# Designing an antibody Fv against a toxin-antitoxin translational repressor

An arginine stands out in this binding site as its only helical residue, at the edge of a surface otherwise made of strands and loops. The target is the cytotoxic translational repressor of a toxin-antitoxin stability system, and the binder is an antibody Fv. All structures and binding effects described here are computed, not measured.

Target sequence: MNEVVYTRKAAKQLRRIQPVDSKAIRNECNKLTGMPNCSNVKALTNHEYQYRLRVGNFRVFFNFDGAICIVTIEEVKKRDERTY

Starting design: VH: DVQLQESGPSLVKPSQTLSLTCSVTGDSIINSLWSWIRKFPGNRLEYMGYVGSSGSTSYNPSLKSRISITRDTSKNQYYLDLNSVTTEDTATYYCANLVEDYWGQGTLVTVSA VL: DIVLTQSPATLSVTPGNSVSLSCRASQSVGNKLHWYQQKSHESPRLLIKAASTRMSGIPSRFSGSGSGTDFTLSINSVETEDFGMYFCQQRNSSPITFGGGTKLEIK

Structure prediction before any mutation:
């Protein structure tokens, strides 16, 4: 089983999110203890983060270090639909 | 800002237990991973292990019979105990968080009779 | 244990010139290779994670490349504050291991 940890950046981002959504995100992130054998995970190419987890309108970016059994939650972002 | 500071004896006799404290300020130690790393004379670095968010530990197999890493979340500190030391354990000991890249300044521990 | 071999052991350079530091792993580590800088009397500092991702606040003259067993840290137009030790670290296989270091010094 892997340890799931949050960076200070990701933790700060979670505190800005409505409580119901933040709880849903944390619940889905807890399932990442099962990496690399997890559903709803997309491997990213040419990106600063290795993986993305989708939780509703949010994207969770994370890295997985299997040698030390760590999943690091790096960022939590809302899906960007900006229009100028 | 988050700061890490090692403390403990600078001289330990062979066969004794080397005990160090890492004091963390600026953030809680509850929800991250807190490591010990040492640098031997000659610039060789060795990863020793961590204590994690649940109090779980992971140790370098080369040290497994001798190492213990523990924490006290009420004091915001974590600890290294290394049993049965020899002169080969002489090194600069760092506490570190490899998730955020926080390091203490290091403390030299000499093992000598 | 995965052995990381760094070369050269010492690299002498005139400021303004560019250099490349090598790290070779005894077996594949994928992209789980990180680069640290350690100046005299300082703690290590992470420069590059995952082979090529520059950490926030690290000057753009630092770049990393490679995958598998062969990795390179490049420093374009070396500055005087860049002198010191450089270590590679792998996080692919337990335990975490470090290379023996390259000393970057003024020529």
């Amino acid at each position: 089983m892997n340890e799931v940890v949050y960076t200070r950046k990701a933790a700060k981002q979670l505190r800005r999110i409505q409580p119901v959504d933040s709880k849903a995100i944390r619940n889905e992130c807890n399932k990442l203890t099962g990496m690399p054998n997890c559903s709803n995970v997309k491997a990213l190419t040419n990106h600063e983060y290795q993986y993305r987890l989708r939780v509703g309108n949010f994207r969770v970016f994370f890295n997985f270090d299997g040698a030390i059994c760590i999943v690091t939650i790096e960022e939590v972002k809302k899906r960007d639909e900006r229009t100028y | 800002d988050v700061q890490l500071q090692e403390s403990g004896p600078s001289l330990v006799k062979p066969s004794q237990t080397l005990s160090l404290t890492c004091s963390v300020t600026g953030d809680s130690i509850i929800n991250s991973l807190w490591s010990w790393i040492r640098k031997f004379p000659g610039n060789r670095l060795e990863y020793m292990g961590y204590v994690g968010s649940s109090g779980s530990t992971s140790y370098n197999p080369s040290l497994k019979s001798r190492i213990s890493i523990t924490r006290d979340t009420s004091k915001n500190q974590y600890y290294l105990d290394l049993n049965s030391v020899t002169t080969e354990d002489t090194a600069t000991y760092y506490c570190a968080n490899l998730v955020e890249d926080y390091w203490g300044q290091g403390t030299l521990v000499t093992v000598s009779a | 244990d995965i052995v990381l071999t760094q070369s050269p052991a010492t690299l002498s350079v005139t400021p303004g010139n560019s250099v490349s530091l090598s790290c070779r792993a005894s077996q594949s580590v994928g992209n789980k290779l990180h680069w640290y800088q350690q100046k005299s009397h300082e703690s290590p500092r992470l420069l590059i994670k995952a082979a090529s991702t520059r950490m926030s606040g690290i000057p753009s003259r630092f770049s990393g490349s490679g995958s598998g067993t062969d990795f390179t840290l490049s420093i374009n137009s070396v500055e005087t504050e860049d002198f010191g030790m450089y270590f590679c670290q792998q996080r692919n296989s337990s335990p975490i291991t470090f290379g023996g270091g390259t000393k970057l010094e003024i020529k």

Numbering is sequential along each chain. HC and LC mark the binder's heavy and light chains, and unmarked residues belong to the target.

In the starting design, which is the first lead, that arginine, Arg8, forms a salt bridge with HC Asp27. The heavy chain covers Glu3, Val5 and Ile70, while the light chain meets Asp65, Ala67 and Ile68.

## The Glu3 strand and the Ala67 loop

The first variant has asparagine in place of HC Ser53 and tyrosine in place of LC Arg91, and the bottom line is poorer predicted binding. Ser53, in CDR-H2, hydrogen-bonds to Glu3, partly through its own backbone, and Arg91, in CDR-L3, lies against Asp65. The variant cannot be placed reliably on the target, so its contacts are unknown and neither substitution can be singled out. Both are dropped.

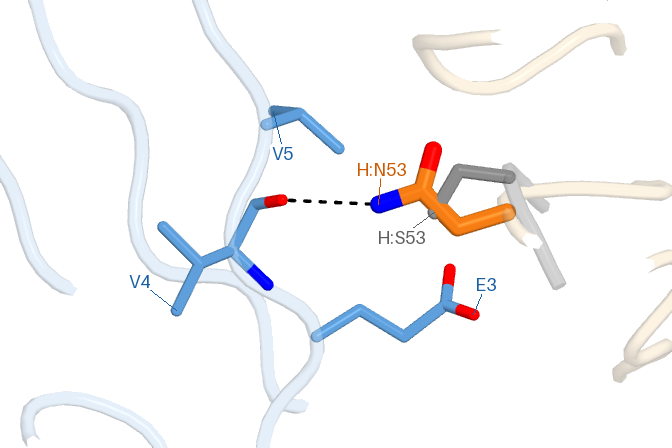
Asparagine in place of HC Ser53 beside Glu3, Val4 and Val5, with the old side chain gray, the new one orange and target residues blue. Only one of the repeated predictions is pictured each time, with dashes for its possible hydrogen bonds; the discussion ignores those that don't recur across predictions.

With glycine in place of HC Ser56 and isoleucine in place of LC Ser93, computed binding is about level with the current lead. Glycine gives up the serine's hydrogen bond to Glu3, while isoleucine only grazes Ala67, as its predecessor does. LC Arg91 gains a backbone hydrogen bond to Ala67. Either the lost bond is worth little or the changes offset each other, and the lead stays.

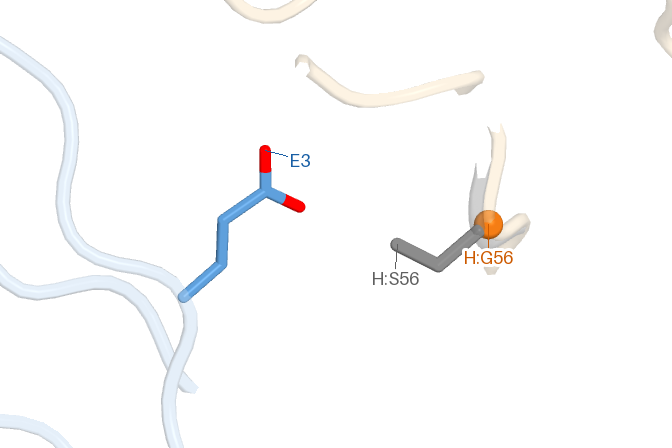
Glycine in place of HC Ser56, shown with Glu3.

Methionine in place of LC Asn92 leaves predicted affinity steady. Both residues merely brush Ala67, so the greasier side chain apparently finds nothing to bury itself against. Asparagine remains.

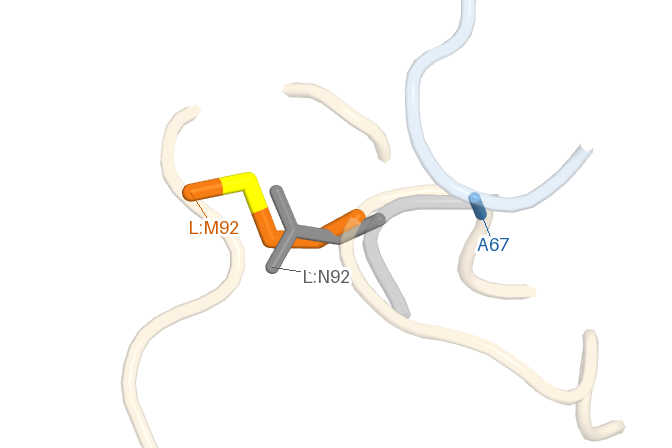
Methionine in place of LC Asn92, shown with Ala67.

With serine in place of HC Asn31, in CDR-H1, modelled affinity again holds steady. The asparagine's faint contact with Val5 disappears, and HC Val99 also loses touch with Val5. Position 31 seems peripheral, and the substitution is not kept.

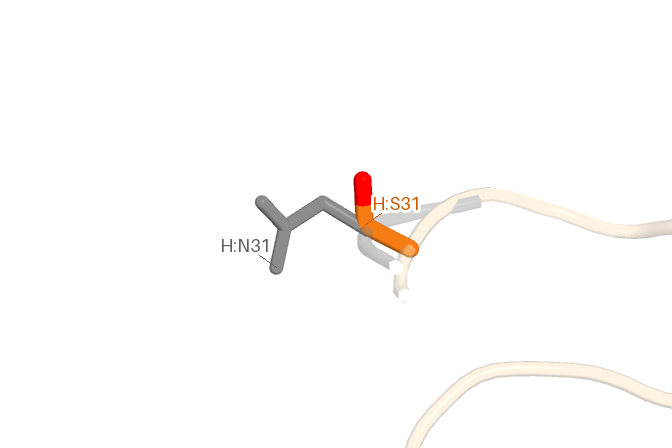
Serine in place of HC Asn31, with no target residue close enough to draw.

## Around Ile68

For asparagine in place of HC Ser58 together with leucine in place of LC Ile96, the bottom line is greatly improved predicted binding. Ser58 has no lasting contact with the target, whereas the longer asparagine rests against Ile68 and hydrogen-bonds to its backbone. Leucine keeps the hydrophobic contact that isoleucine makes with Ile68.

Nearby, new backbone-to-backbone hydrogen bonds join LC Arg91 to Gly66 and Ala67, and LC Asn92 to Ala67. The pair may seat this target loop more snugly between the two chains, although this variant alone cannot divide the credit. It becomes the current lead.

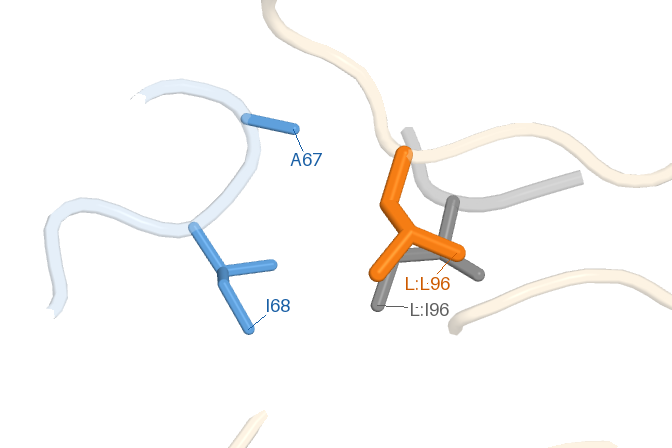
Leucine in place of LC Ile96, shown with Ala67 and Ile68.

Computed against this lead, serine in place of HC Asn58 is negative for binding. The reversion removes both the hydrogen bond and the packing at Ile68, presumably because serine is too short to reach. Since LC Leu96 is still present, the comparison shows that asparagine contributes in its own right, and it stays.

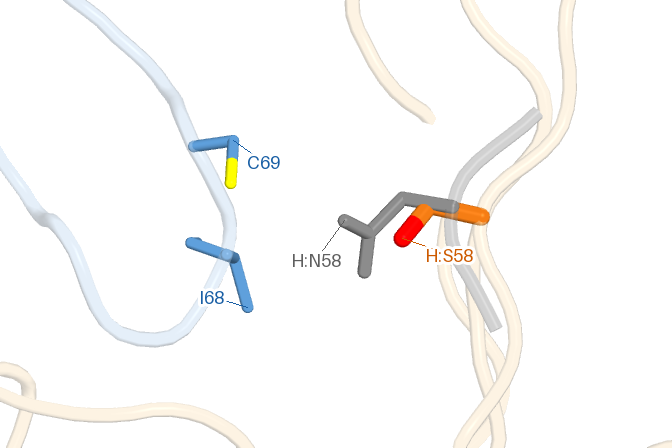
Serine in place of HC Asn58, shown with Ile68 and Cys69.

When the binder takes serine in place of LC Leu96, its predicted affinity falls. Leucine sits firmly against Ile68, but the small polar serine only skims Ala67 and Ile68, and the backbone bond from LC Asn92 to Ala67 is lost. Nonpolar bulk here probably helps hold the loop in position, so leucine is retained.

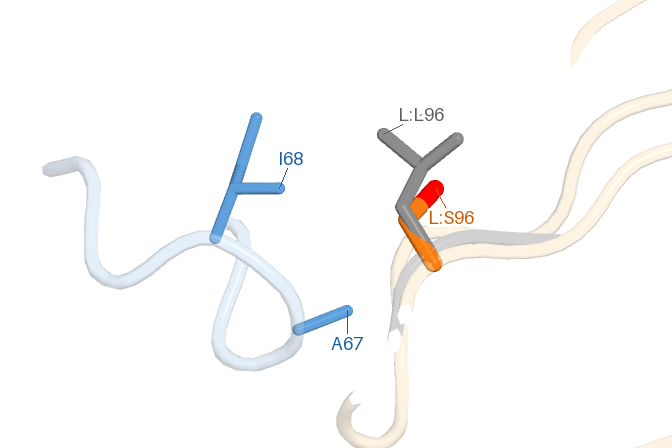
Serine in place of LC Leu96, shown with Ala67 and Ile68.

With arginine in place of HC Tyr50, expected affinity goes down. This CDR-H2 tyrosine lies against Ile68 and Ile70 and hydrogen-bonds to the backbone of Ile68 and Cys69. Arginine preserves those bonds and adds a salt bridge to Glu3, but forfeits the packing with both isoleucines. The contact of HC Leu33 with Glu3 and the bond from LC Asn92 to Ala67 also go. A salt bridge seems poor compensation for putting a charge against this hydrophobic patch, and tyrosine stays.

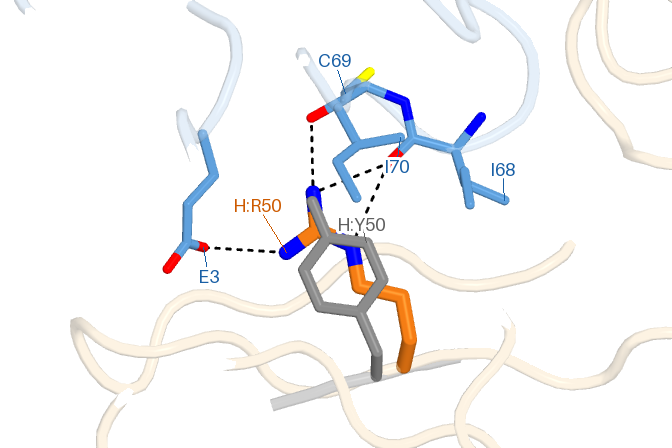
Arginine in place of HC Tyr50, shown with Glu3, Ile68, Cys69 and Ile70.

## Gln50 and the polar margins

The bottom line on serine in place of LC Lys32 is improved predicted binding. In the current lead, this CDR-L1 lysine leans on Gln50 and hydrogen-bonds to the backbone of Phe64. Serine replaces those contacts with a hydrogen bond to Gln50. A short, neutral side chain may fit more comfortably here than a long, charged one that is costly to immobilize and strip of water. This variant takes over as the current lead.

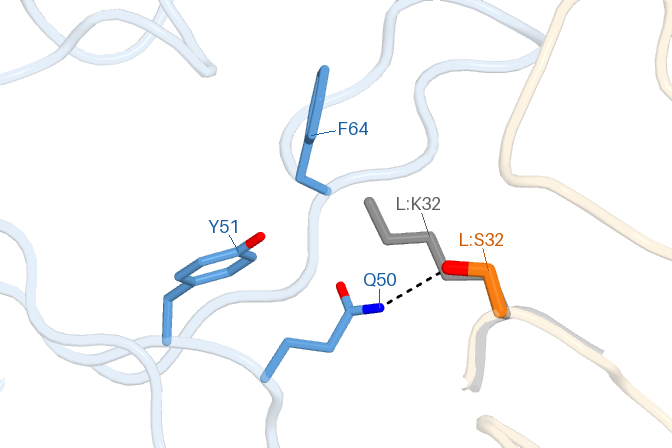
Serine in place of LC Lys32, shown with Gln50, Tyr51 and Phe64.

Histidine in place of LC Asn31, combined with methionine in place of LC Leu96, is computed to bind less well than the current lead. Histidine loses the asparagine's hydrogen bond to Gln50 and finds no lasting replacement. Methionine still meets Ile68 and extends to Ala67, though its flexible chain may fit less precisely. Either substitution could be responsible, and neither is carried forward.

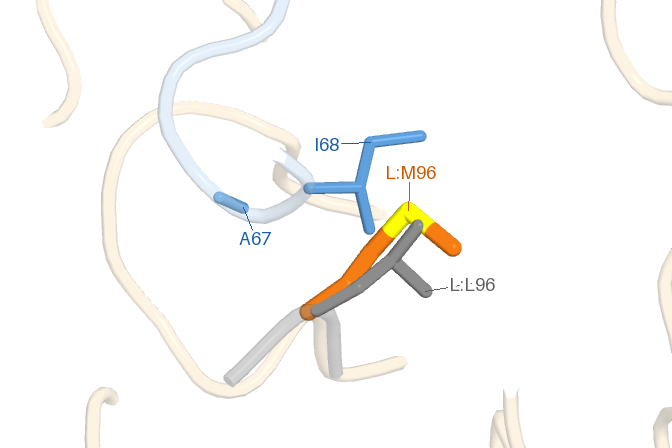
Methionine in place of LC Leu96, shown with Ala67 and Ile68.

Given threonine in place of HC Ser56 and glutamine in place of LC Asn31, the binder's predicted affinity holds steady. Threonine trades the hydrogen bond to Glu3 for a glancing contact. Glutamine loses the bond to Gln50, as does the neighboring LC Ser32, while HC Asp27 gains packing against Arg8. The lead is unchanged.

These peripheral hydrogen bonds look individually dispensable, unless the gain at Arg8 masks their loss. The benefit of LC Ser32 may therefore owe more to removing lysine than to bonding with Gln50.

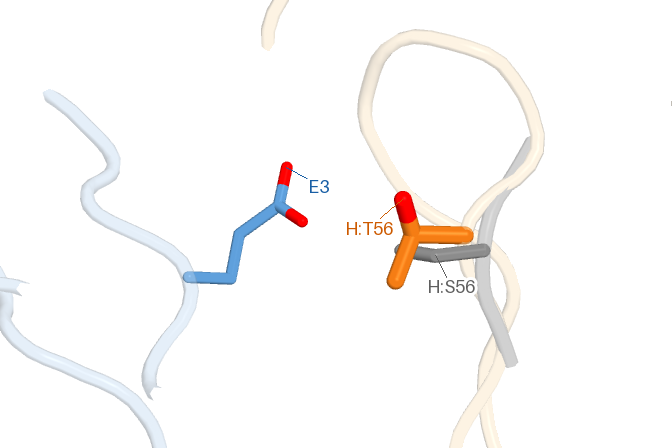
Threonine in place of HC Ser56, shown with Glu3.

## The Val5 and Ile70 face and the adjoining loop

With leucine in place of HC Val99, modelled affinity goes down sharply. Valine, in CDR-H3, nestles against Val5 and Thr7. Leucine keeps Val5 but exchanges Thr7 for Thr72, and HC Leu33 loses contact with Glu3. So modest a reshuffle does not readily explain so large a drop. The longer side chain may prop the surfaces apart, and valine stays.

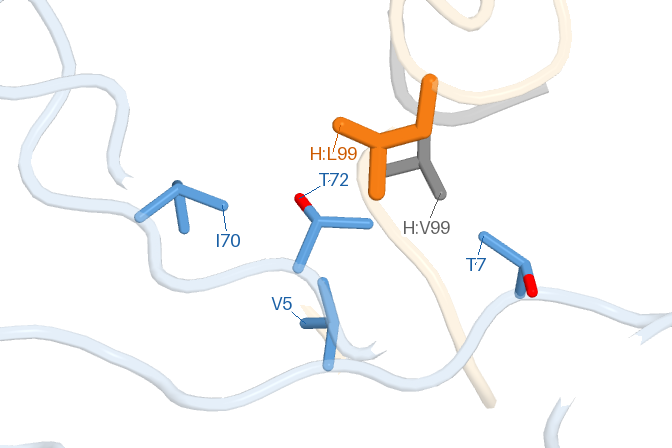
Leucine in place of HC Val99, shown with Val5, Thr7, Ile70 and Thr72.

For glutamine in place of LC Ser32 along with leucine in place of LC Ser94, the bottom line is much poorer predicted binding. In the current lead, Ser32 bonds to Gln50 and Ser94, in CDR-L3, rests against Ala67. No trustworthy bound arrangement emerges for the variant. Both substitutions add bulk, so crowding is plausible, but it cannot be assigned to either position. Both serines remain.

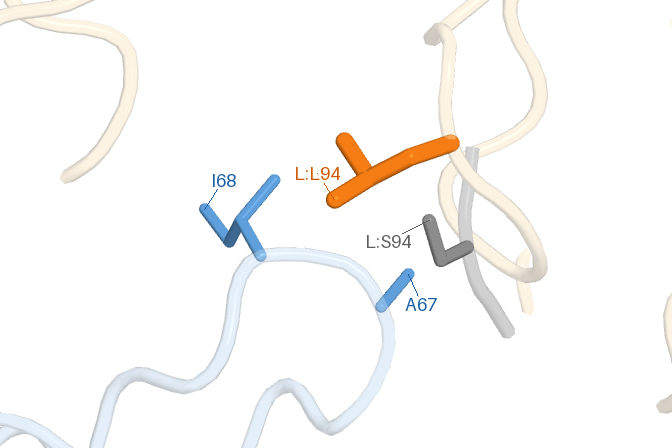
Leucine in place of LC Ser94, shown with Ala67 and Ile68.

Computed against the current lead, valine in place of HC Leu33 is positive for binding. This CDR-H1 position touches Glu3, Val5 and Ile70 with either side chain, and the only other change is that HC Val99 loses contact with Thr7. The contacts thus do not explain the gain, though a compact valine may cover the same strand surface with less strain. The variant becomes the current lead.

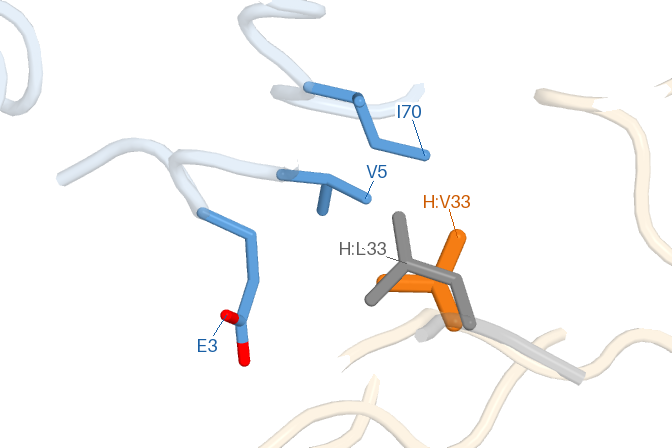
Valine in place of HC Leu33, shown with Glu3, Val5 and Ile70.

When the binder takes leucine in place of HC Tyr50, its expected affinity holds steady. Leucine stays against Ile68 but gives up Ile70 and the hydrogen bonds to the backbone of Ile68 and Cys69. HC Asn58 also loses its bond to Ile68. Set beside the arginine variant, this suggests that nonpolar contact with Ile68 matters more here than hydrogen bonding. Tyrosine is kept.

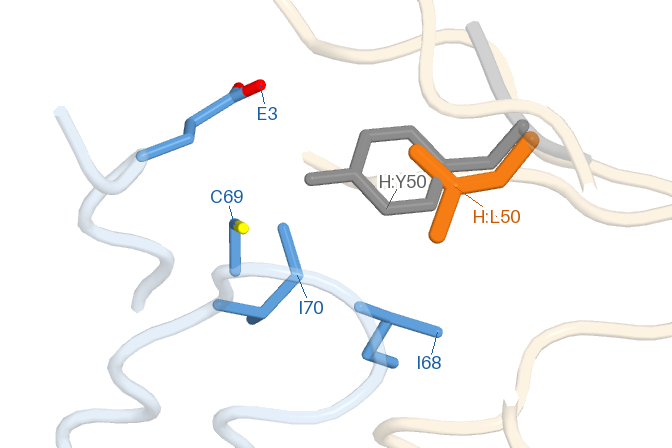
Leucine in place of HC Tyr50, shown with Glu3, Ile68, Cys69 and Ile70.

## The assembled interface

The best design overall carries HC Val33, HC Asn58, LC Ser32 and LC Leu96. It is predicted to bind far better than the starting design, and its interface is modelled with confidence.

Final design: VH: DVQLQESGPSLVKPSQTLSLTCSVTGDSIINSVWSWIRKFPGNRLEYMGYVGSSGSTNYNPSLKSRISITRDTSKNQYYLDLNSVTTEDTATYYCANLVEDYWGQGTLVTVSA VL: DIVLTQSPATLSVTPGNSVSLSCRASQSVGNSLHWYQQKSHESPRLLIKAASTRMSGIPSRFSGSGSGTDFTLSINSVETEDFGMYFCQQRNSSPLTFGGGTKLEIK

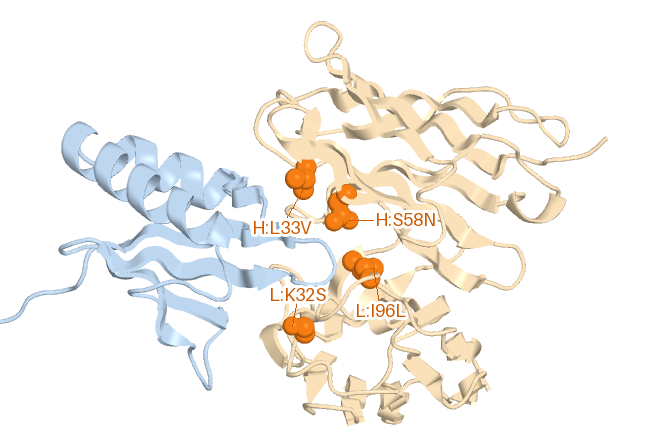
The whole final complex, with the target pale blue, the binder pale orange and side chains that differ from the start as orange spheres.

## What this target wants

The predictions favor a binder that encloses Ile68. HC position 50 suits a large uncharged residue, tyrosine or leucine. HC position 58 prefers asparagine to serine, probably for its reach, and LC position 96 does well with a branched hydrophobe such as leucine. In the final model, HC Tyr47 adds to this enclosure, and the backbone of LC Arg91 and Asn92 holds the Gly66–Ala67 stretch.

Over Val5, the predictions favor compact hydrophobes, with valine beating leucine at both HC 33 and HC 99. Beside Gln50, they favor a small, neutral serine at LC 32. Salt bridges from HC Asp27 to Arg8, LC Lys49 to Glu74 and LC Arg91 to Asp65 frame the site, though none is tested alone.

The changes to avoid, on these predictions, are arginine at HC 50, serine at LC 96, added length at HC 99 and the paired enlargements of LC 32 with LC 94 or HC 53 with LC 91. The substitutions tried at HC 31, HC 56, LC 92 and LC 93 bring no computed gain. Close nonpolar fit appears to count for more than additional polar contacts.